Scientist: The target is a Cupin type-2 domain-containing protein from a Verrucomicrobiota bacterium.

Target sequence: MTTLLLEIAPGGQTGRHMHPVPSANYVLEGEVTSELDDHRQLTYRAGQAFVGAVQTWHNAFNRGTIPAKVLVVFVGQEGQPGTIFPQVI

Starting minibinder: GVKIKEYKDKDFKIDLSGVSTDEEYFNFFNKNIKKLLKKVPKPKKRKKREAKGVKDFVKLARKSKSFNKKQAVLAASKLLLLILQ

Here is the predicted structure of the unmutated complex.
Amino acid sequence: MTTLLLEIAPGGQTGRHMHPVPSANYVLEGEVTSELDDHRQLTYRAGQAFVGAVQTWHNAFNRGTIPAKVLVVFVGQEGQPGTIFPQVI
Amino acid sequence: GVKIKEYKDKDFKIDLSGVSTDEEYFNFFNKNIKKLLKKVPKPKKRKKREAKGVKDFVKLARKSKSFNKKQAVLAASKLLLLILQ
């Protein structure tokens, strides 16, 4: 398992990415909006936990005015990366 | 931007040896919440609410096909340890 603290500045974003493995997520501060490729959006705020998207391309935005802080635990098999970004081919 | 801090497995000390049934996994998690809350010298209302948020994740993970019960409890325990520090 890989455990991260992700911080997104106000108005910032992660960029389009995908998780090949499941994740446990908890919003410590601020808010984060997940946007999937089919344009569905879900917003999570401080105090909320959620199960992350699996094998699904998405972006995460901070549309709030304070930093978004999210704890993430990736639950993967040995040798699997937690996050994959798009590659130019 | 975006900032990332990674935690290593050595930053957590979670022992699941002797835990094998669903009830035992959830009892382990509930005991850890109680133990960590007793160690806080000034129990803050925010930290108790944040522990409840992690307990709510365990309920979500039980309904999800993405986690087995061991994985859900281990992940939730790591979140809890970071929240209650």
């Amino acid at each position: 398992m890989t455990t991260l603290l992700l911080e997104i500045a106000p108005g910032g974003q992660t960029g389009r990415h995908m998780h090949p493995v499941p994740s446990a997520n908890y919003v410590l501060e601020g808010e984060v909006t997940s946007e999937l490729d089919d344009h569905r959006q879900l917003t999570y705020r401080a105090g909320q936990a959620f199960v992350g998207a699996v094998q699904t391309w998405h972006n995460a935005f901070n549309r709030g005015t304070i930093p978004a802080k999210v704890l993430v635990v990736f639950v993967g098999q040995e040798g699997q990366p937690g996050t994959i970004f798009p590659q130019v081919i | 931007g975006v900032k990332i801090k990674e935690y290593k497995d050595k930053d957590f000390k979670i022992d699941l040896s002797g835990v094998s049934t669903d009830e035992e996994y959830f009892n382990f998690f509930n005991k850890n919440i109680k133990k960590l809350l007793k160690k806080v010298p000034k129990p803050k209302k925010r930290k108790k609410r944040e522990a409840k948020g992690v307990k709510d994740f365990v309920k979500l993970a039980r309904k999800s096909k993405s986690f087995n019960k061991k994985q859900a409890v281990l992940a939730a325990s790591k979140l809890l340890l970071l929240i209650l520090q």

Colleague: All structures and changes in binding discussed here are predicted, not measured.

Scientist: The first variant is p.Tyr7Phe, in the binder's first strand. Tyr7 forms a backbone hydrogen bond with the target's Thr3 and lies against Thr3 and Leu4. What happens?

Colleague: Predicted binding is much weaker, and no reliable bound arrangement emerges. Only a hydroxyl is removed, and the contacts don't explain so large an effect.

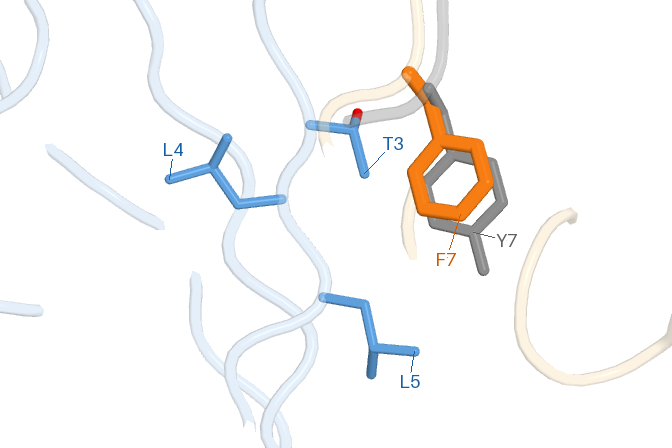
The binder's p.Tyr7Phe beside target Thr3, Leu4 and Leu5, with the old side chain gray, the new one orange and target residues blue. Each close-up shows one of several predicted models, with close polar atoms joined by dashes; only those that persist from model to model count as bonds in the text.

Scientist: What about p.Leu79Tyr in the third helix? Leu79 nestles against the target's Ala24, Tyr26, Leu71 and Val73.

Colleague: It is predicted to be strongly deleterious, leaving the binder's placement uncertain. A bulky ring with a polar tip probably fits this hydrophobic patch less well than leucine.

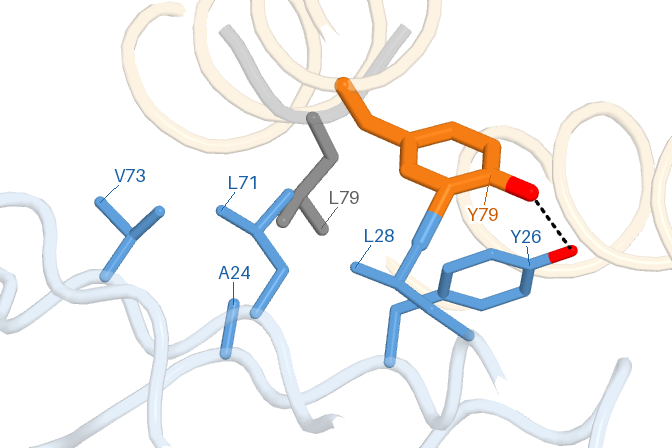
The p.Leu79Tyr site with target Ala24, Tyr26, Leu71 and Val73.

Scientist: Suppose p.Phe12Asn and p.Glu50Asp come together. Phe12, in a loop, touches the target's Thr3, and Glu50, in the second helix, touches its Tyr26.

Colleague: The pair is computed to be unfavorable. Asp50 hydrogen-bonds to Tyr26 and the binder's Arg49 gains contacts, but Asn12 has no lasting contact, and the third helix loses some packing on target Met1 and Val73. Losing the aromatic ring may be the cost, though neither mutation is isolated.

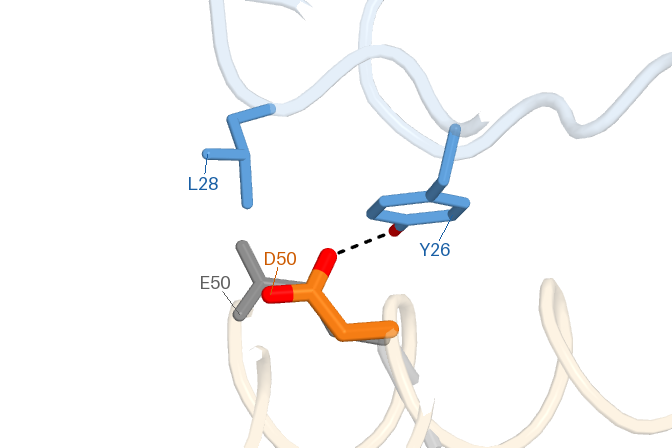
The p.Glu50Asp site with target Tyr26 and Leu28.

Scientist: And p.Phe12Asn with p.Gly1Asp? The binder's terminal Gly1 makes a backbone hydrogen bond to the target's Ala9.

Colleague: Predicted binding is weaker, with no dependable model of the complex. Both variants with Asn12 fall behind, which casts suspicion on it without clearing Asp1.

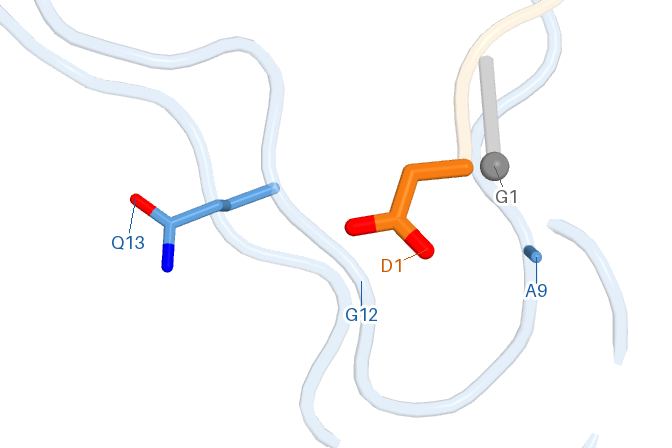
The p.Gly1Asp site with target Ala9, Gly12 and Gln13.

Scientist: How does p.Tyr7Lys fare with p.Leu74Phe? Tyr7 covers the target's Thr3 and Leu4, while Leu74, in the third helix, meets its Met1.

Colleague: The combination is computed to be highly unfavorable, and the binder finds no convincing position. Lysine replaces a flat packing surface with a flexible, charged chain, and phenylalanine adds bulk. Either could be responsible.

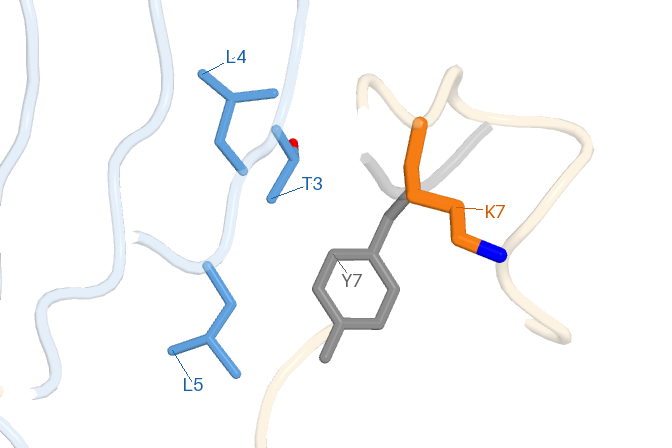
The p.Tyr7Lys site with target Thr3, Leu4 and Leu5, the variant overlaid on the earlier design's pose.

Scientist: What does p.Phe67Tyr do? Phe67, in a binder loop, contacts the target's Pro22, Ser23, Ala24, Val51 and Val75.

Colleague: Predicted binding is far weaker, and the docking becomes unreliable. These surroundings are mostly nonpolar, so the added hydroxyl may be buried without a hydrogen-bond partner, or simply lack room.

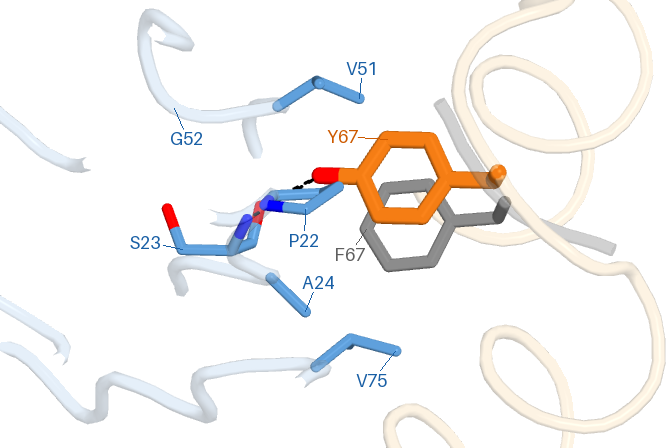
The p.Phe67Tyr site among target Pro22, Ser23, Ala24, Val51 and Val75.

Scientist: Take p.Ile83Ala, in the third helix, where Ile83 leans on the target's Tyr26.

Colleague: It is predicted to be beneficial and becomes the best design so far. Ala83 still touches Tyr26, while the binder's Arg49 gains a hydrogen bond to the backbone of target Leu28 and contact with Gly47. A smaller side chain may let the neighboring helix settle against the target.

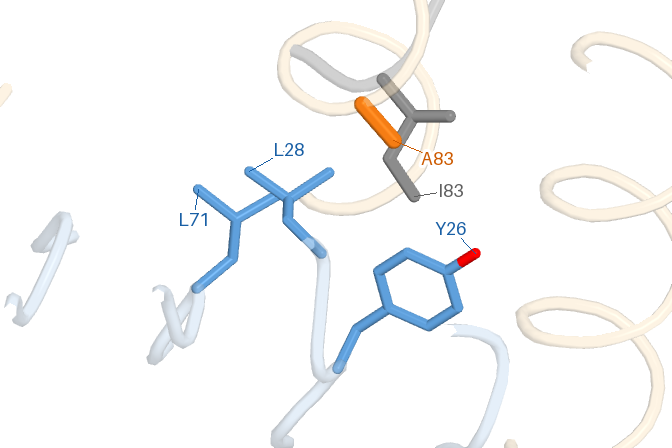
The p.Ile83Ala site with target Tyr26, Leu28 and Leu71.

Scientist: On that design, what about p.Asp9Ile? Asp9 sits in a loop and only grazes the target's Met1.

Colleague: The mutation is predicted to be severely deleterious, with no trustworthy binding geometry. So faint a contact doesn't explain that. Aspartate often stabilizes turns, so the loop's shape may depend on it.

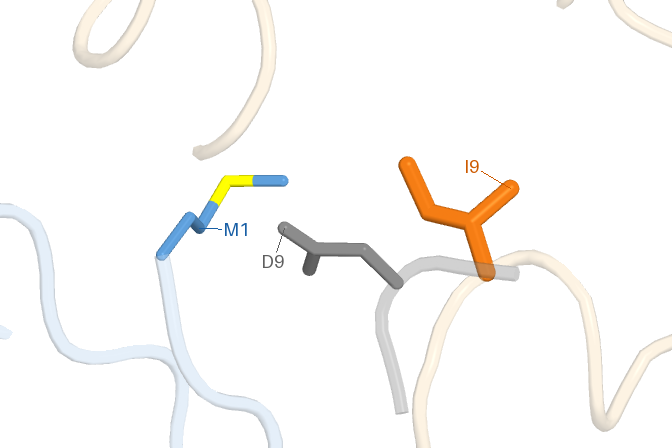
The p.Asp9Ile site beside target Met1.

Scientist: And p.Ser66Leu, where the binder's loop meets the target's Pro22?

Colleague: Predicted binding is stronger, so Leu66 joins Ala83 in the best design so far. It keeps the Pro22 contact, although the binder's Phe67 slips off target Ala24. Leucine probably covers proline's nonpolar ring better than a small, polar serine does.

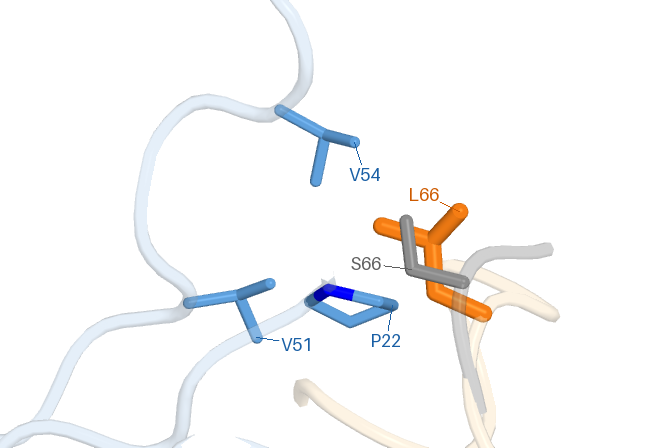
The p.Ser66Leu site with target Pro22, Val51 and Val54.

Scientist: Consider p.Glu6Thr with p.Tyr7Trp in the first strand. Glu6 rests on the target's Leu4, and Tyr7 on its Thr3 and Leu4.

Colleague: Together they are computed to be favorable, and both are carried forward. Thr6 merely brushes the target, whereas Trp7 keeps the backbone bond and extends its packing to Leu5. The binder's Asp9 now lies against target Met1 and hydrogen-bonds to its backbone. The broader ring and threonine's preference for strands could both help, but their shares can't be separated.

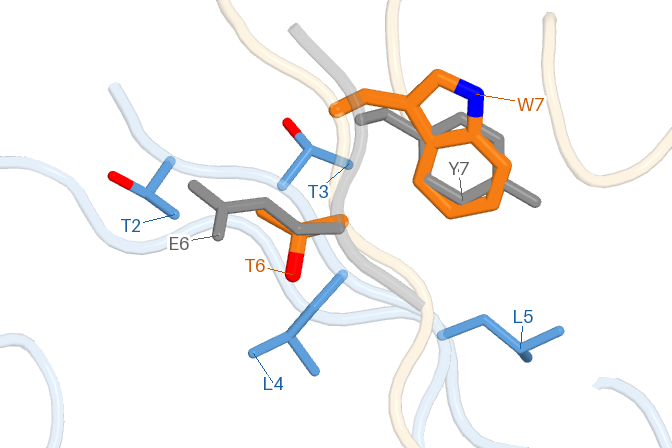
The p.Tyr7Trp and p.Glu6Thr sites along target Thr2, Thr3, Leu4 and Leu5.

Scientist: With Asp9 now bonded to the target's Met1, what does p.Asp9Pro do?

Colleague: Predicted binding is much weaker. Pro9 holds no consistent contact, and despite some new packing elsewhere, the binder's Trp7 and Phe12 stop packing on target Thr3. Its Arg46 also loses a salt bridge to target Glu29. Proline lacks the carboxylate and restricts the backbone, which probably distorts the loop.

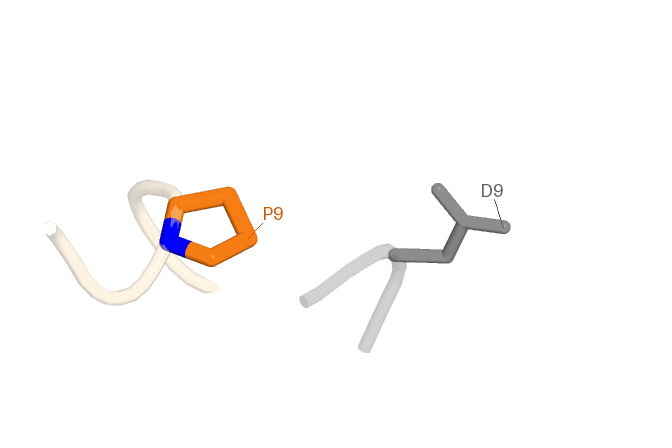
The p.Asp9Pro site, with the old binder overlaid on the new pose and no target residue near enough to draw.

Scientist: What about p.Lys5Arg? Lys5, in the first strand, pairs backbone to backbone with the target's Leu5.

Colleague: It is predicted to be neutral, so lysine stays. Arg5 keeps that hydrogen bond, and one long, positive side chain apparently serves as well as the other.

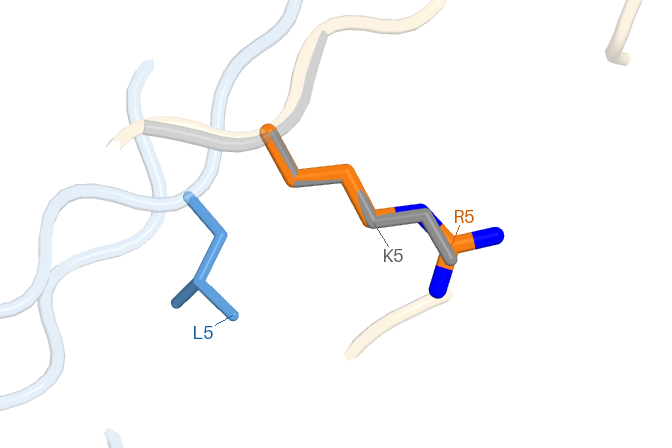
The p.Lys5Arg site beside target Leu5.

Scientist: And p.Leu74Val, where the third helix touches the target's Met1?

Colleague: Predicted binding is essentially unchanged, and Leu74 is retained. Valine still reaches Met1, suggesting that a smaller aliphatic group is enough here.

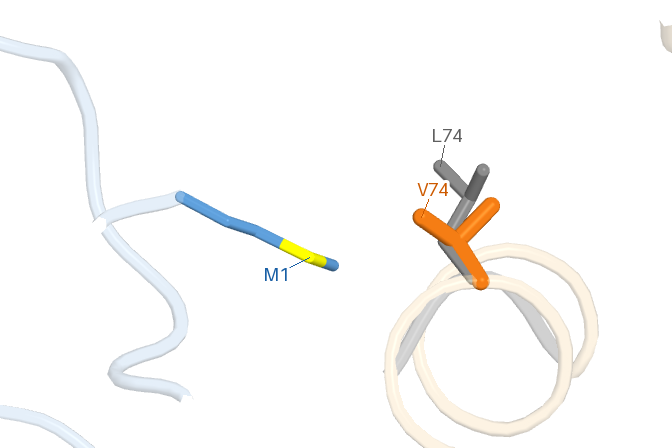
The p.Leu74Val site beside target Met1.

Scientist: How about p.Arg49Leu, in the second helix? Arg49 hydrogen-bonds to the backbone of the target's Leu28 and lies across its Ala46 and Gly47.

Colleague: That is computed to be strongly unfavorable. Leu49 just skims target Tyr26. The binder's Arg46 loses its salt bridge to Glu29, and its Glu50 loses a hydrogen bond to Tyr26. Leucine's side chain cannot donate hydrogen bonds, so a polar network seems to unravel, and added packing by the binder's Val54 and Phe57 doesn't compensate.

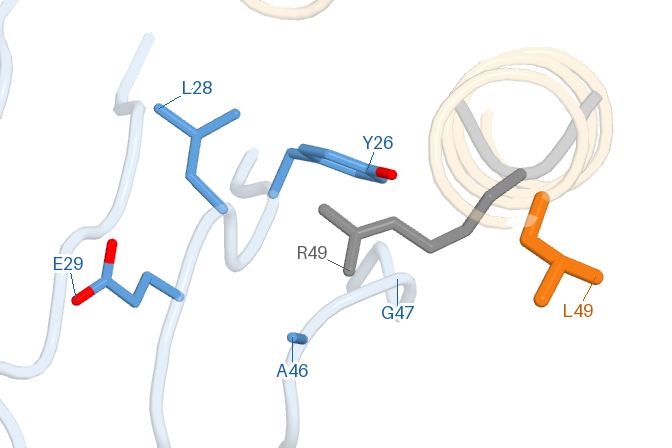
The p.Arg49Leu site with target Tyr26, Leu28, Glu29, Ala46 and Gly47.

Scientist: Back at Lys5, with its backbone bond to the target's Leu5, what does p.Lys5Leu give?

Colleague: Far weaker predicted binding. The backbone bond survives and a little packing appears elsewhere, but the salt bridge from binder Arg46 to target Glu29 disappears. Local contacts don't account for this, though the positive charge may matter.

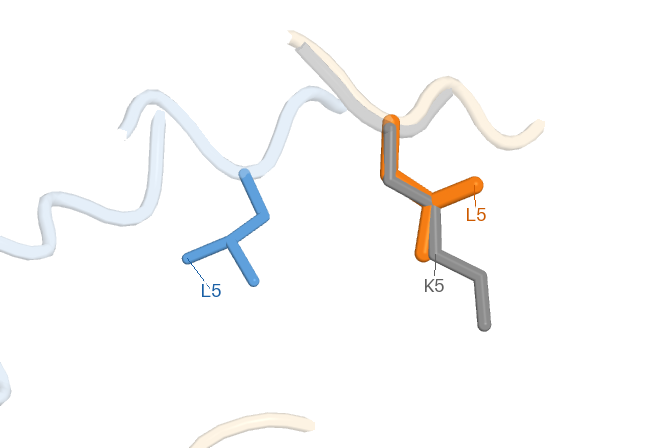
The p.Lys5Leu site beside target Leu5.

Scientist: And p.Lys5Phe, at the same position opposite the target's Leu5?

Colleague: It is predicted to be deleterious, though less so than leucine. Phe5 keeps the backbone bond and even packs against Leu5, so extra contact need not mean improvement. With arginine tolerated and both hydrophobic residues disfavored, this position seems to prefer a positive, polar side chain.

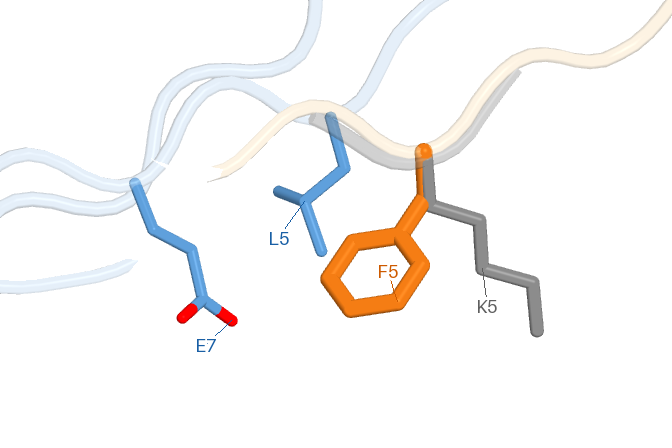
The p.Lys5Phe site with target Leu5 and Glu7.

Scientist: What if p.Trp7Phe accompanies p.Glu50Asp? Trp7 spans the target's Thr3, Leu4 and Leu5, while Glu50 touches and hydrogen-bonds to its Tyr26.

Colleague: The pair is predicted to be neutral and isn't adopted. Asp50 preserves both Tyr26 interactions. Phe7 keeps the backbone bond but no longer reaches Leu5, and the binder's Asp9 and Lys78 let go of target Met1 and Val73, respectively. Phe7 was very costly in the starting design, so its effect apparently depends on the surrounding sequence.

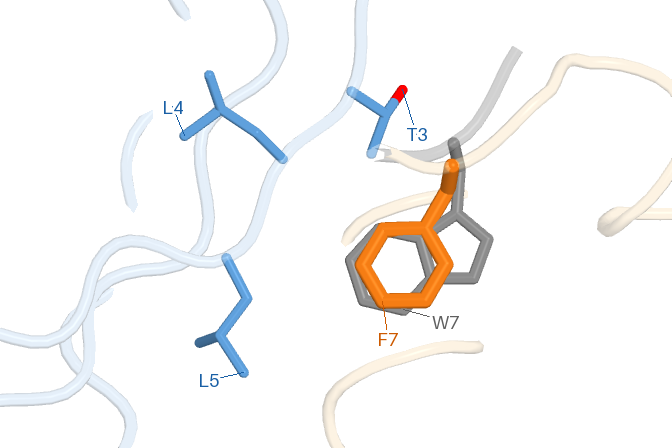
The p.Trp7Phe site with target Thr3, Leu4 and Leu5.

Scientist: And p.Glu50Asp with p.Leu74Glu? Glu50 engages the target's Tyr26, and Leu74 its Met1.

Colleague: This combination is computed to be highly unfavorable. Asp50 now has only a hydrogen bond to Tyr26 involving backbone, without the packing, while Glu74 still touches Met1. Since Asp50 appeared in a neutral pair, placing a charge against methionine is the likelier problem, but that isn't isolated.

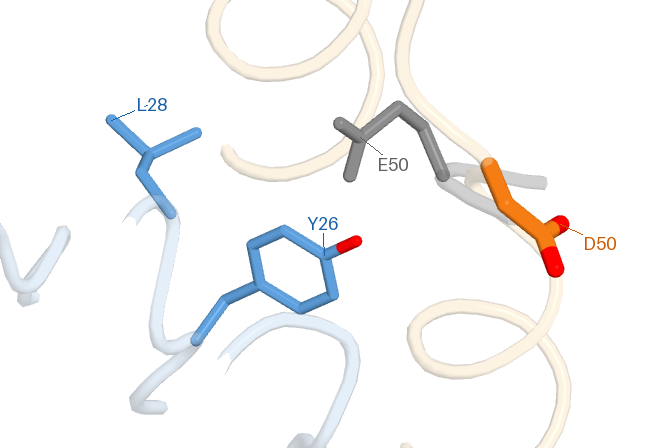
The p.Glu50Asp site with target Tyr26 and Leu28.

Scientist: What happens with p.Ala75Leu? Ala75, in the third helix, faces the target's Val73.

Colleague: Predicted binding is much weaker. Leu75 touches target Ala24 and Val75 as well as Val73, and other contacts appear, but the binder's Leu66 comes off target Pro22. The extra bulk probably shifts a closely seated helix.

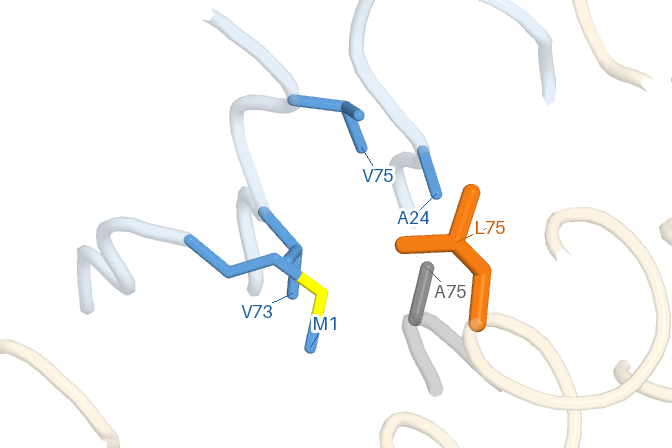
The p.Ala75Leu site with target Met1, Ala24, Val73 and Val75.

Scientist: Which design is best overall?

Colleague: The one carrying p.Glu6Thr, p.Tyr7Trp, p.Ser66Leu and p.Ile83Ala. Its predicted binding is far stronger than the starting design's, and its interface is modelled with confidence.

Final sequence: GVKIKTWKDKDFKIDLSGVSTDEEYFNFFNKNIKKLLKKVPKPKKRKKREAKGVKDFVKLARKSKLFNKKQAVLAASKLLLLALQ

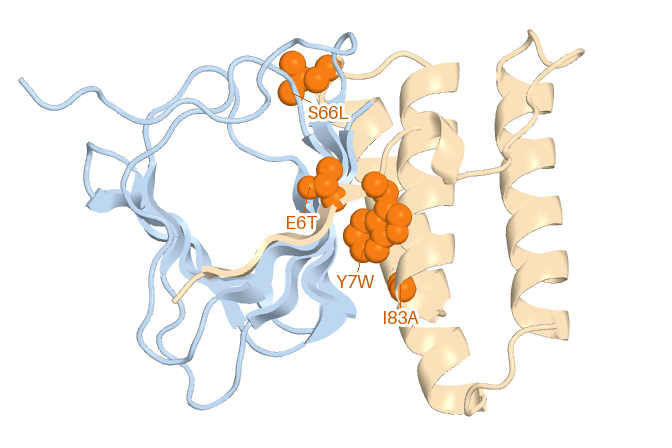
The whole final complex, with the target pale blue, the binder pale orange and side chains that differ from the start as orange spheres.

Scientist: So what does this target want from a binder?

Colleague: The predictions favor a strand that pairs through binder positions 3, 5 and 7 with the target's Glu7, Leu5 and Thr3. They favor lysine or arginine at 5 and an aromatic at 7, with tryptophan in the best design, followed by Asp9 and probably Phe12 in the loop.

On the target's hydrophobic face, they favor closely fitted binder side chains: Leu66 on Pro22, Phe67 by Val51 and Val75, Leu79 by Leu71 and Val73, leucine or valine at 74 against Met1, and small alanines at 75 and 83. Alongside, they favor polar links from binder Arg46 to target Glu29, from Arg49 to the Leu28 backbone, and from an acidic residue at 50 to Tyr26.

They disfavor tyrosine at binder positions 67 and 79, extra bulk at 75, hydrophobic replacements at 5, 9 and 49, and possibly a negative charge at 74.